# Nanobody design against a Myxococcota carrier domain

The target is a carrier domain-containing protein from Myxococcota, possibly just one domain of it.

Target sequence: MSSELETQVTTLVAETIHESTGLEVDLTPETALIDEGYLDSLTVLQLFAKLQESFEIELDMDDLTEESFGSTKGIAALVAERRG

Starting nanobody, numbered sequentially along the chain: QVQLQESGGGLVQAGGSLRLSCAASGNIDSIDGMGWYRQAPGKEREFVAGIMEDTTSYADSVKGRFTISRDNAKNTVYLQMNSLKPEDTAVYYCAALDLSRFEIYWGQGTQVTVSS

The predicted pose of the binder on its target:
Amino acid sequence: MSSELETQVTTLVAETIHESTGLEVDLTPETALIDEGYLDSLTVLQLFAKLQESFEIELDMDDLTEESFGSTKGIAALVAERRG
Amino acid sequence: QVQLQESGGGLVQAGGSLRLSCAASGNIDSIDGMGWYRQAPGKEREFVAGIMEDTTSYADSVKGRFTISRDNAKNTVYLQMNSLKPEDTAVYYCAALDLSRFEIYWGQGTQVTVSS
Repeated sequence: MSSELETQVTTLVAETIHESTGLEVDLTPETALIDEGYLDSLTVLQLFAKLQESFEIELDMDDLTEESFGSTKGIAALVAERRG
Repeated sequence: QVQLQESGGGLVQAGGSLRLSCAASGNIDSIDGMGWYRQAPGKEREFVAGIMEDTTSYADSVKGRFTISRDNAKNTVYLQMNSLKPEDTAVYYCAALDLSRFEIYWGQGTQVTVSS
């Protein structure tokens, strides 16, 4: 897994959380997004679209999982898989 | 377990208005948020507007022109689209999120075409 991709995804997620909730968060690729309560439904809806647009990938209903969206590392792995 | 049905799309001239509706049915008690996305030919699906309780969010390209609202009694969300532009032409999809189950549901889409 490229640390550059993990950094890009971590930045995007932190920005999306801020846009949605107003919170300034310090995230690492290992931060437990669900356990820490950083993701609400509106943030996830925005993030789903932003990931597809920013990385030019398609996501579907089965891609929203605790394994994939539980951390920015998990999201980066999903992005890498879908880019091919 | 959740079905979403969009309606209200169509052909409209630039500057005109449309109101999209999305009715949710099935196991809807755990739905936390709903929203609208759109996909123009050759582009990725993009976020348009979302609503969770009384909190709303909009893409920058539609702020001031589109309004999302929710009728909890009908389990329906609406997208009021004013001052439409040709670049708003797309298939519009309703989405619903059940974060507790990590599930997102999509509608079938409704075509909006804005002619100049």

All structures and binding effects described here are computed, and none has been measured.

## CDR1 and CDR2 at target Ser41 and Leu42

D32L replaces the binder's Asp32, a CDR1 residue that hydrogen-bonds to target Ser41. The predicted effect on binding is strongly detrimental, and the starting design remains the running best. The mutant has no reliable docked structure. Leucine is neither charged nor polar, so the site probably needs some property of the carboxylate.

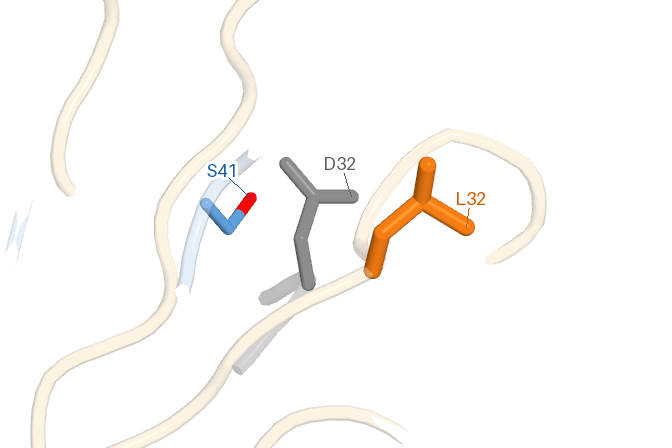
D32L beside target Ser41, with the old side chain in gray, the new one in orange and the target in blue. Here and below, any dashes link polar atoms that lie close in one sampled model; some don't hold up in repeat predictions, and the text doesn't count them.

T55G removes the side chain of binder Thr55, in CDR2, which rests against target Leu42. This variant is dropped, as it is predicted to bind far worse. It cannot be placed on the target with confidence. Glycine may both give up the Leu42 contact and make the loop too flexible.

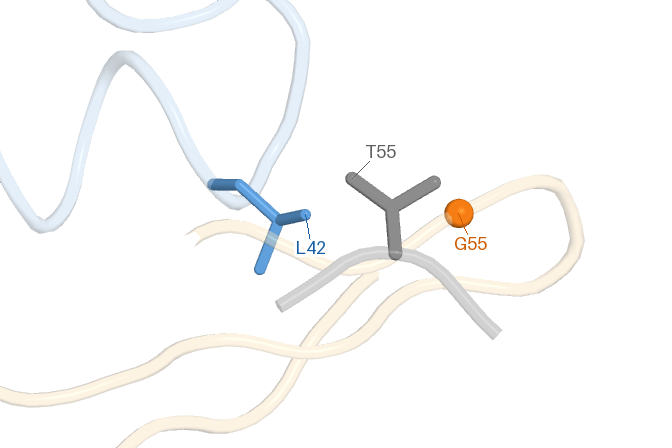
T55G beside target Leu42.

## CDR3 and the target's hydrophobic surface

I104L changes the branching of binder Ile104, a CDR3 residue that lies against target Met61 and Leu64. After I104L, the predicted affinity is higher, and this mutant becomes the running best. Leu104 trades those partners for target Phe48, while the binder's framework Glu44 gains a contact with target Glu53. Branching farther from the backbone probably lets the side chain reach the aromatic ring.

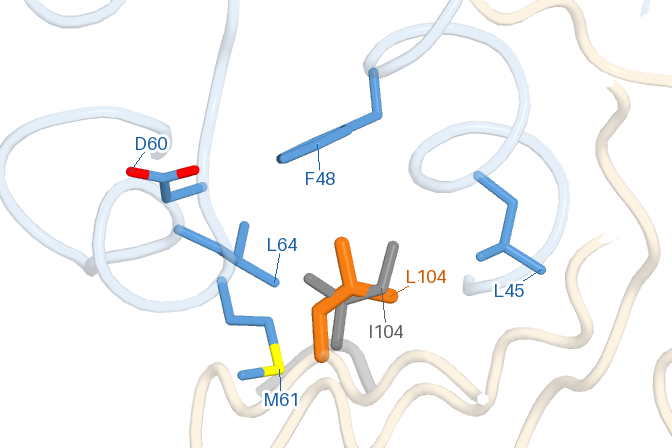
I104L among target Leu45, Phe48, Asp60, Met61 and Leu64.

L99P alters binder Leu99, also in CDR3, which touches target Asp40 and Val44 in the running best. Predicted affinity goes down, so leucine stays. Pro99 only grazes target Ser41. Binder Ser57 picks up target Leu42, but binder Leu97 loses target Leu45 and the Glu44 contact disappears. Proline is short and constrains the backbone, so it likely fits this spot poorly and unsettles the neighboring loop.

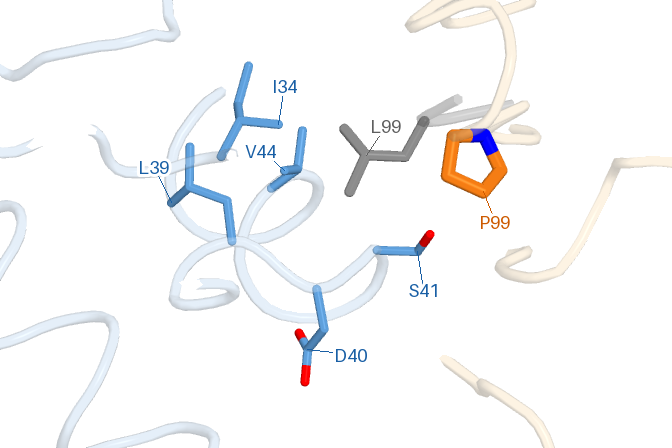
L99P near target Ile34, Leu39, Asp40, Ser41 and Val44.

## CDR1 and CDR2 around target Ser20, Ser41 and Leu42

S57K lengthens binder Ser57, a CDR2 residue hydrogen-bonded to target Gln46. The mutant should bind far more avidly than the running best, according to the prediction, and takes its place, carrying I104L along. Lys57 hydrogen-bonds to the backbone of target Ser20 and lies along Ser20, Leu42 and Gln46. Binder Trp106 also gains target Asp60. Lysine's long stem can pack while its tip reaches a polar partner, and its positive charge plausibly suits this acidic target.

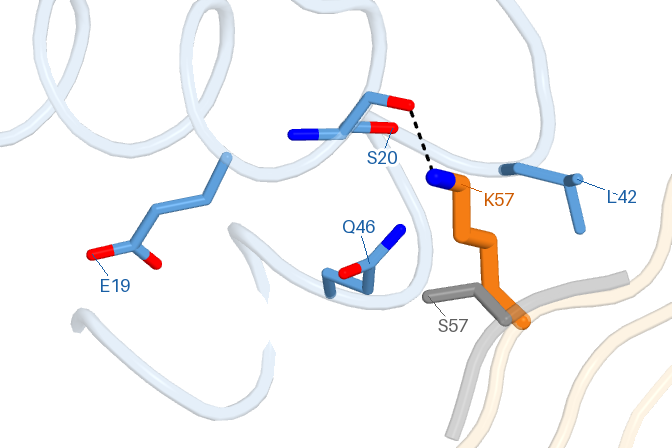
S57K among target Glu19, Ser20, Leu42 and Gln46.

D32G strips the side chain from binder Asp32, the partner of target Ser41. Modelled binding deteriorates sharply versus the running best, and the mutation is discarded. Gly32 hardly meets Ser41, and binder Trp106 loses target Asp60. Since both a hydrophobic side chain and the absence of one fare badly, the aspartate itself seems to be needed.

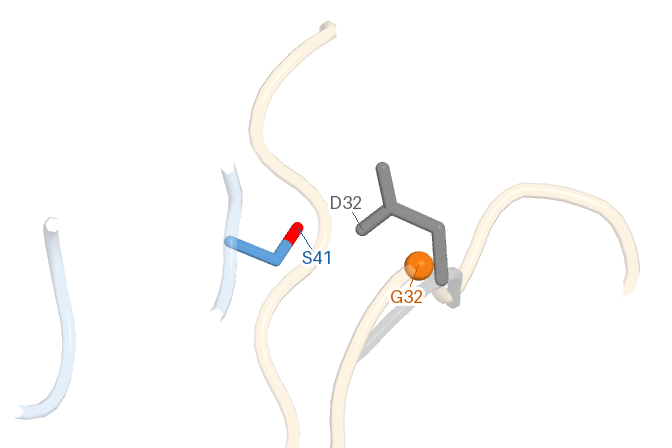
D32G beside target Ser41.

I51L swaps binder Ile51, a CDR2 residue that just brushes target Leu42, for its isomer. The computed effect on binding is neutral, and Ile51 is retained. Leu51 is equally remote from Leu42. The position probably contributes too little to the interface for so mild a change to register.

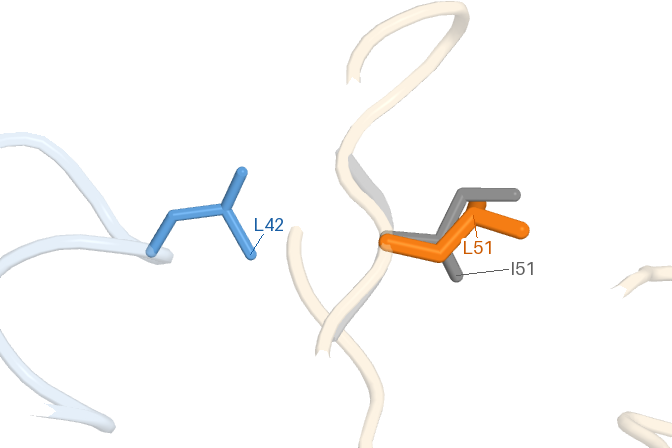
I51L near target Leu42.

K57Y puts an aromatic ring in place of binder Lys57, which bonds to the target's Ser20 backbone and runs past Leu42 and Gln46. The variant is rejected, with much weaker binding predicted. No dependable model of the complex emerges. Tyrosine is uncharged and far less flexible, so it probably cannot follow lysine's path to Ser20.

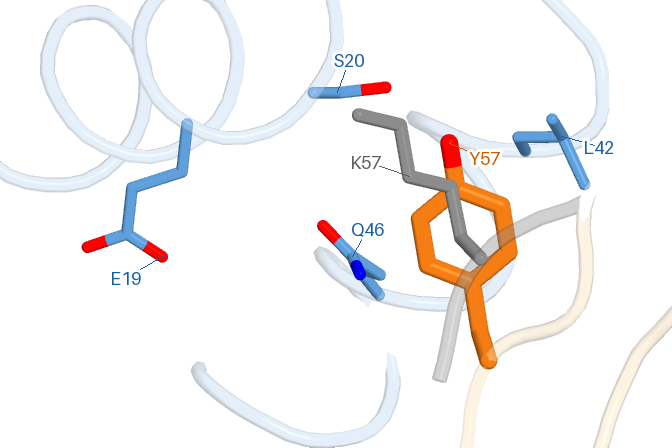
K57Y among target Glu19, Ser20, Leu42 and Gln46.

D32S offers a small hydroxyl where binder Asp32 hydrogen-bonds to target Ser41. After D32S, the computed affinity is much lower, and aspartate stays. Yet Ser32 bonds to Ser41 through both its side chain and its backbone, so the contacts do not explain the loss. Hydrogen bonding alone appears insufficient. Aspartate's charge or its influence on loop shape may be what Leu, Gly and Ser all lack.

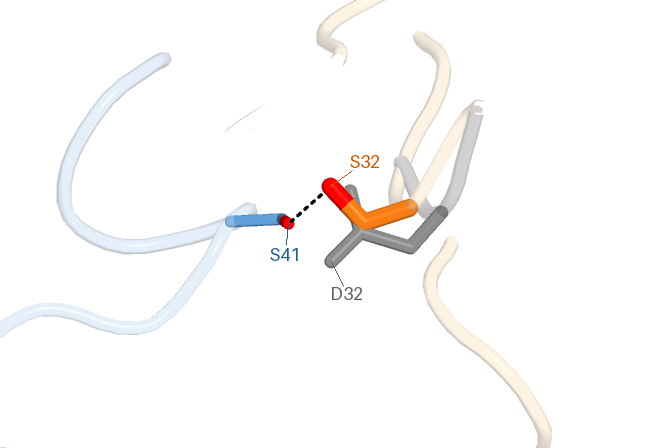
D32S beside target Ser41.

T56F enlarges binder Thr56, a CDR2 residue with only a glancing contact to target Leu42. Predicted affinity stays about the same, so the running best is unchanged. Phe56 makes no more of Leu42 than threonine does. The side chain likely points away from the target, where extra hydrophobic bulk finds nothing to cover.

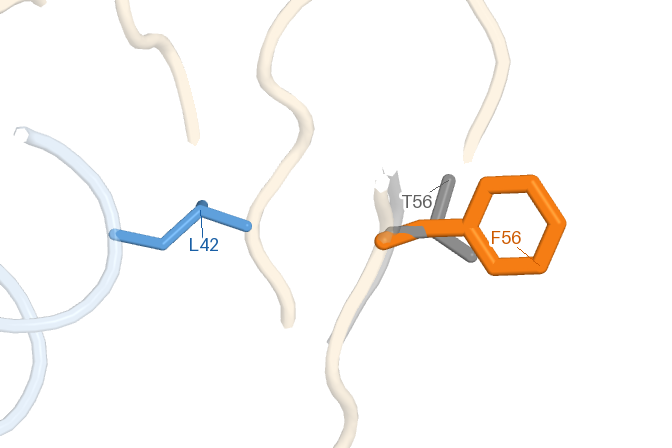
T56F near target Leu42.

K57N shortens and neutralizes binder Lys57, which spans target Ser20, Leu42 and Gln46. The mutant is expected to bind far less avidly than the running best and is set aside. Asn57 hydrogen-bonds to Ser20 and touches Gln46, but the Ser20 backbone bond and the Leu42 packing are gone, as is the contact of binder Trp106 with target Asp60. A polar tip seems inadequate without lysine's length or charge.

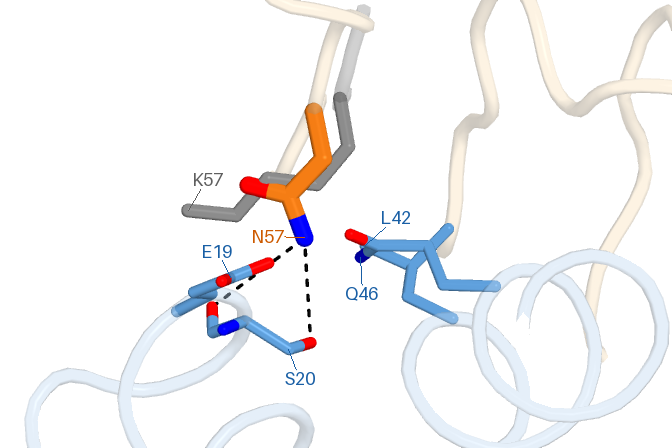
K57N among target Glu19, Ser20, Leu42 and Gln46.

M52Y replaces binder Met52, a CDR2 residue that lies across target Asp40, Ser41 and Leu42. Predicted binding deteriorates versus the running best, so methionine is kept. Tyr52 retains only Leu42. Its broad, rigid ring may be awkward to accommodate where a flexible chain fits.

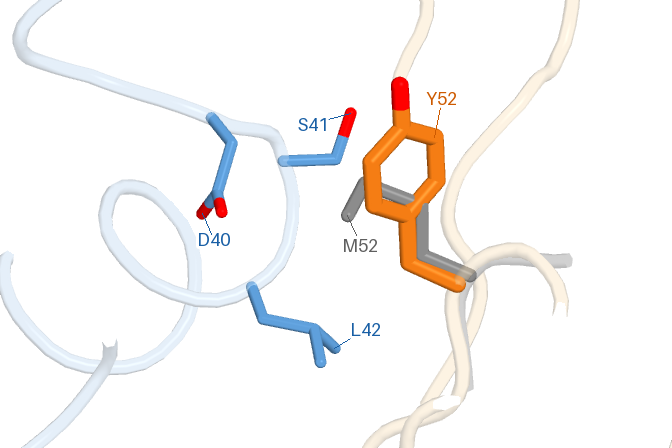
M52Y beside target Asp40, Ser41 and Leu42.

## CDR3 at target Asp40 and Val44

L99F introduces a ring at binder Leu99, which sits against target Asp40 and Val44. The modelled effect on binding is severely detrimental, and the mutation is not adopted. Phe99 keeps Val44 but exchanges Asp40 for target Leu39. Binder Leu97 loses target Leu45, and binder Trp106 loses target Asp60. Proline also costs the Asp40 and Leu45 contacts, suggesting that leucine's size and shape help seat CDR3.

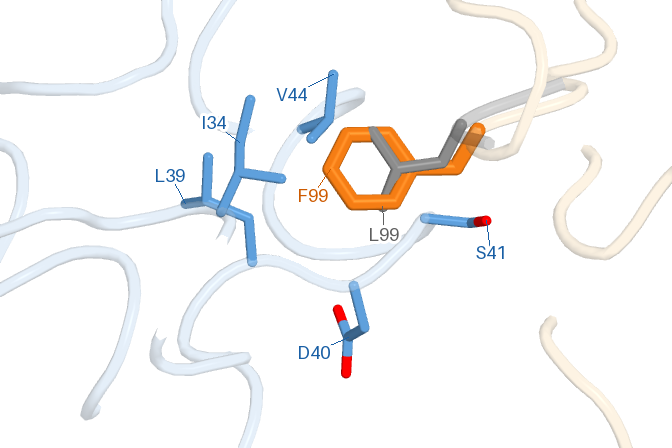
L99F near target Ile34, Leu39, Asp40, Ser41 and Val44.

## CDR2 around target Leu42

M52S shrinks binder Met52, which covers target Asp40, Ser41 and Leu42. This variant brings no real gain or loss in predicted binding, and Met52 stays. Ser52 touches only Leu42, just as tyrosine does, so tyrosine's penalty more likely comes from bulk than from lost contacts. Binder Asp32 also loses its hydrogen bond to target Ser41, another sign that this bond alone does not account for the aspartate's value.

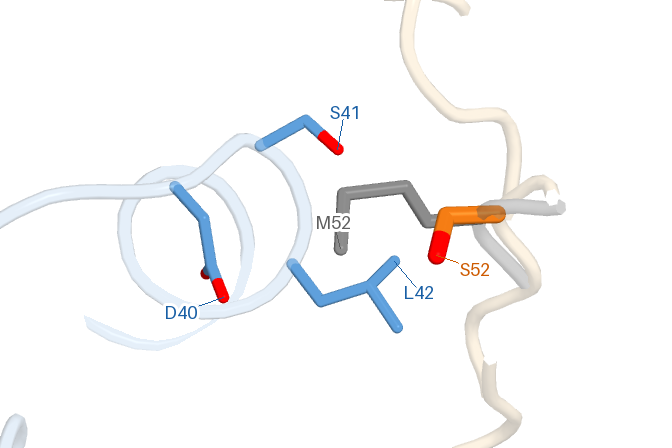
M52S beside target Asp40, Ser41 and Leu42.

G50V adds a branched side chain at binder Gly50, which lies at the start of CDR2 and skims target Leu42. After G50V, the expected affinity is far lower, and glycine remains. The prediction settles on no credible binding arrangement. There is probably too little room here for valine, which could crowd the target or neighboring binder residues.

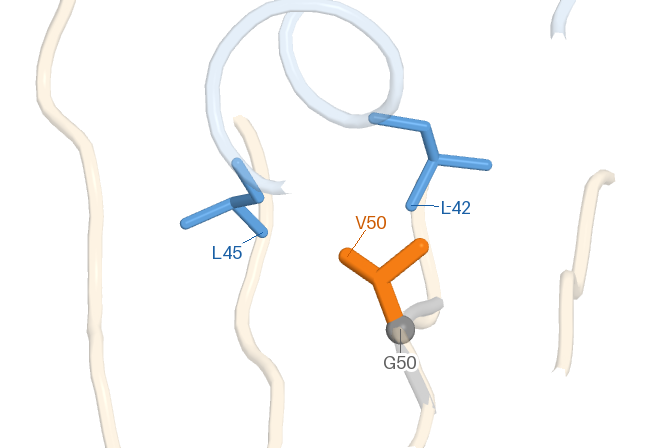
G50V laid onto the earlier design's pose, near target Leu42 and Leu45.

K57R exchanges one long, basic residue for another at binder Lys57, the partner of target Ser20, Leu42 and Gln46. Predicted affinity is essentially unchanged, and lysine is carried forward. Arg57 keeps the Ser20 backbone bond and the packing on Ser20 and Leu42. It adds hydrogen bonds to target Ser20 and Thr43 and a salt bridge to target Asp40, but it leaves Gln46, and binder Met52 loses target Ser41. The length and charge shared with lysine appear to matter more than the extra polar contacts.

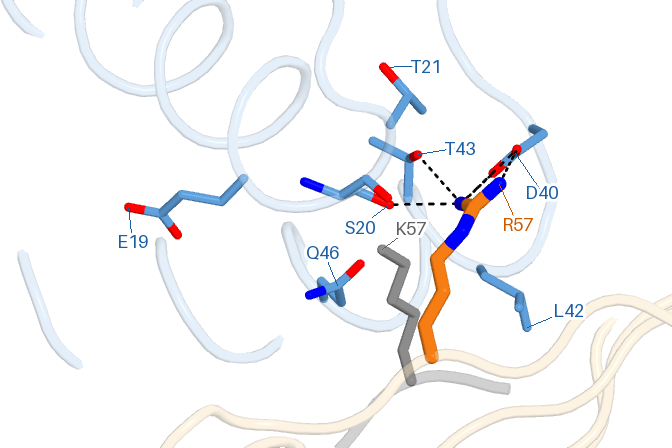
K57R among target Glu19, Ser20, Thr21, Asp40, Leu42, Thr43 and Gln46.

## CDR3 at target Phe48

L104F enlarges binder Leu104, which rests on target Phe48. The mutant is predicted to bind about as well as the running best, so leucine is retained. Phe104 holds Phe48 and also reaches target Leu45 and Leu64. Leucine and phenylalanine both meet Phe48, whereas isoleucine does not, so that contact may count for more than the total surface covered.

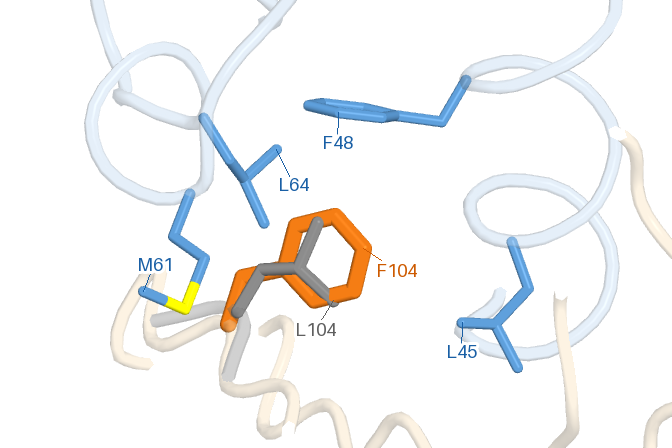
L104F among target Leu45, Phe48, Met61 and Leu64.

## What this target wants from a binder

The best design overall is I104L+S57K. It has a confidently modelled interface and is predicted to bind far better than the starting nanobody.

Final sequence: QVQLQESGGGLVQAGGSLRLSCAASGNIDSIDGMGWYRQAPGKEREFVAGIMEDTTKYADSVKGRFTISRDNAKNTVYLQMNSLKPEDTAVYYCAALDLSRFELYWGQGTQVTVSS

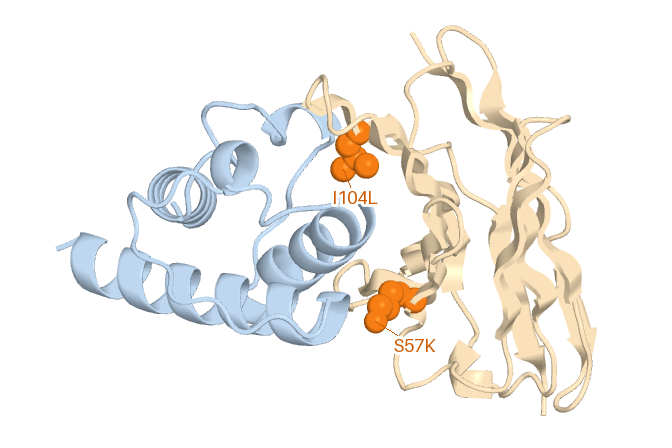
The final complex, with the target in pale blue, the binder in pale orange and the side chains changed from the start as orange spheres.

The predictions favor a long, flexible, positive side chain at binder position 57, either Lys or Arg, that passes target Leu42 and reaches the Ser20 backbone. At position 104 they favor Leu or Phe against target Phe48. They also favor keeping Asp32 by target Ser41, Thr55 on target Leu42, Leu99 by target Asp40 and Val44, and side-chain-free Gly50.

Other binder residues support the modelled interface, though no mutant tests them. Tyr37, Phe47 and Leu97 surround target Leu45, with Tyr37 bonding to its backbone. Phe102 covers target Ile34 and Leu64 through Glu66, and Trp106 lies on target Phe48, Asp60 and Met61. Binder positions 51 and 56 tolerate the changes tried, and position 52 accepts Met or Ser.

The predictions argue against Leu, Gly or Ser at binder position 32, Val at 50, Tyr at 52, Gly at 55, short or aromatic residues at 57, and Pro or Phe at 99. Throughout, they appear to reward a side chain of suitable shape and charge more than additional contacts.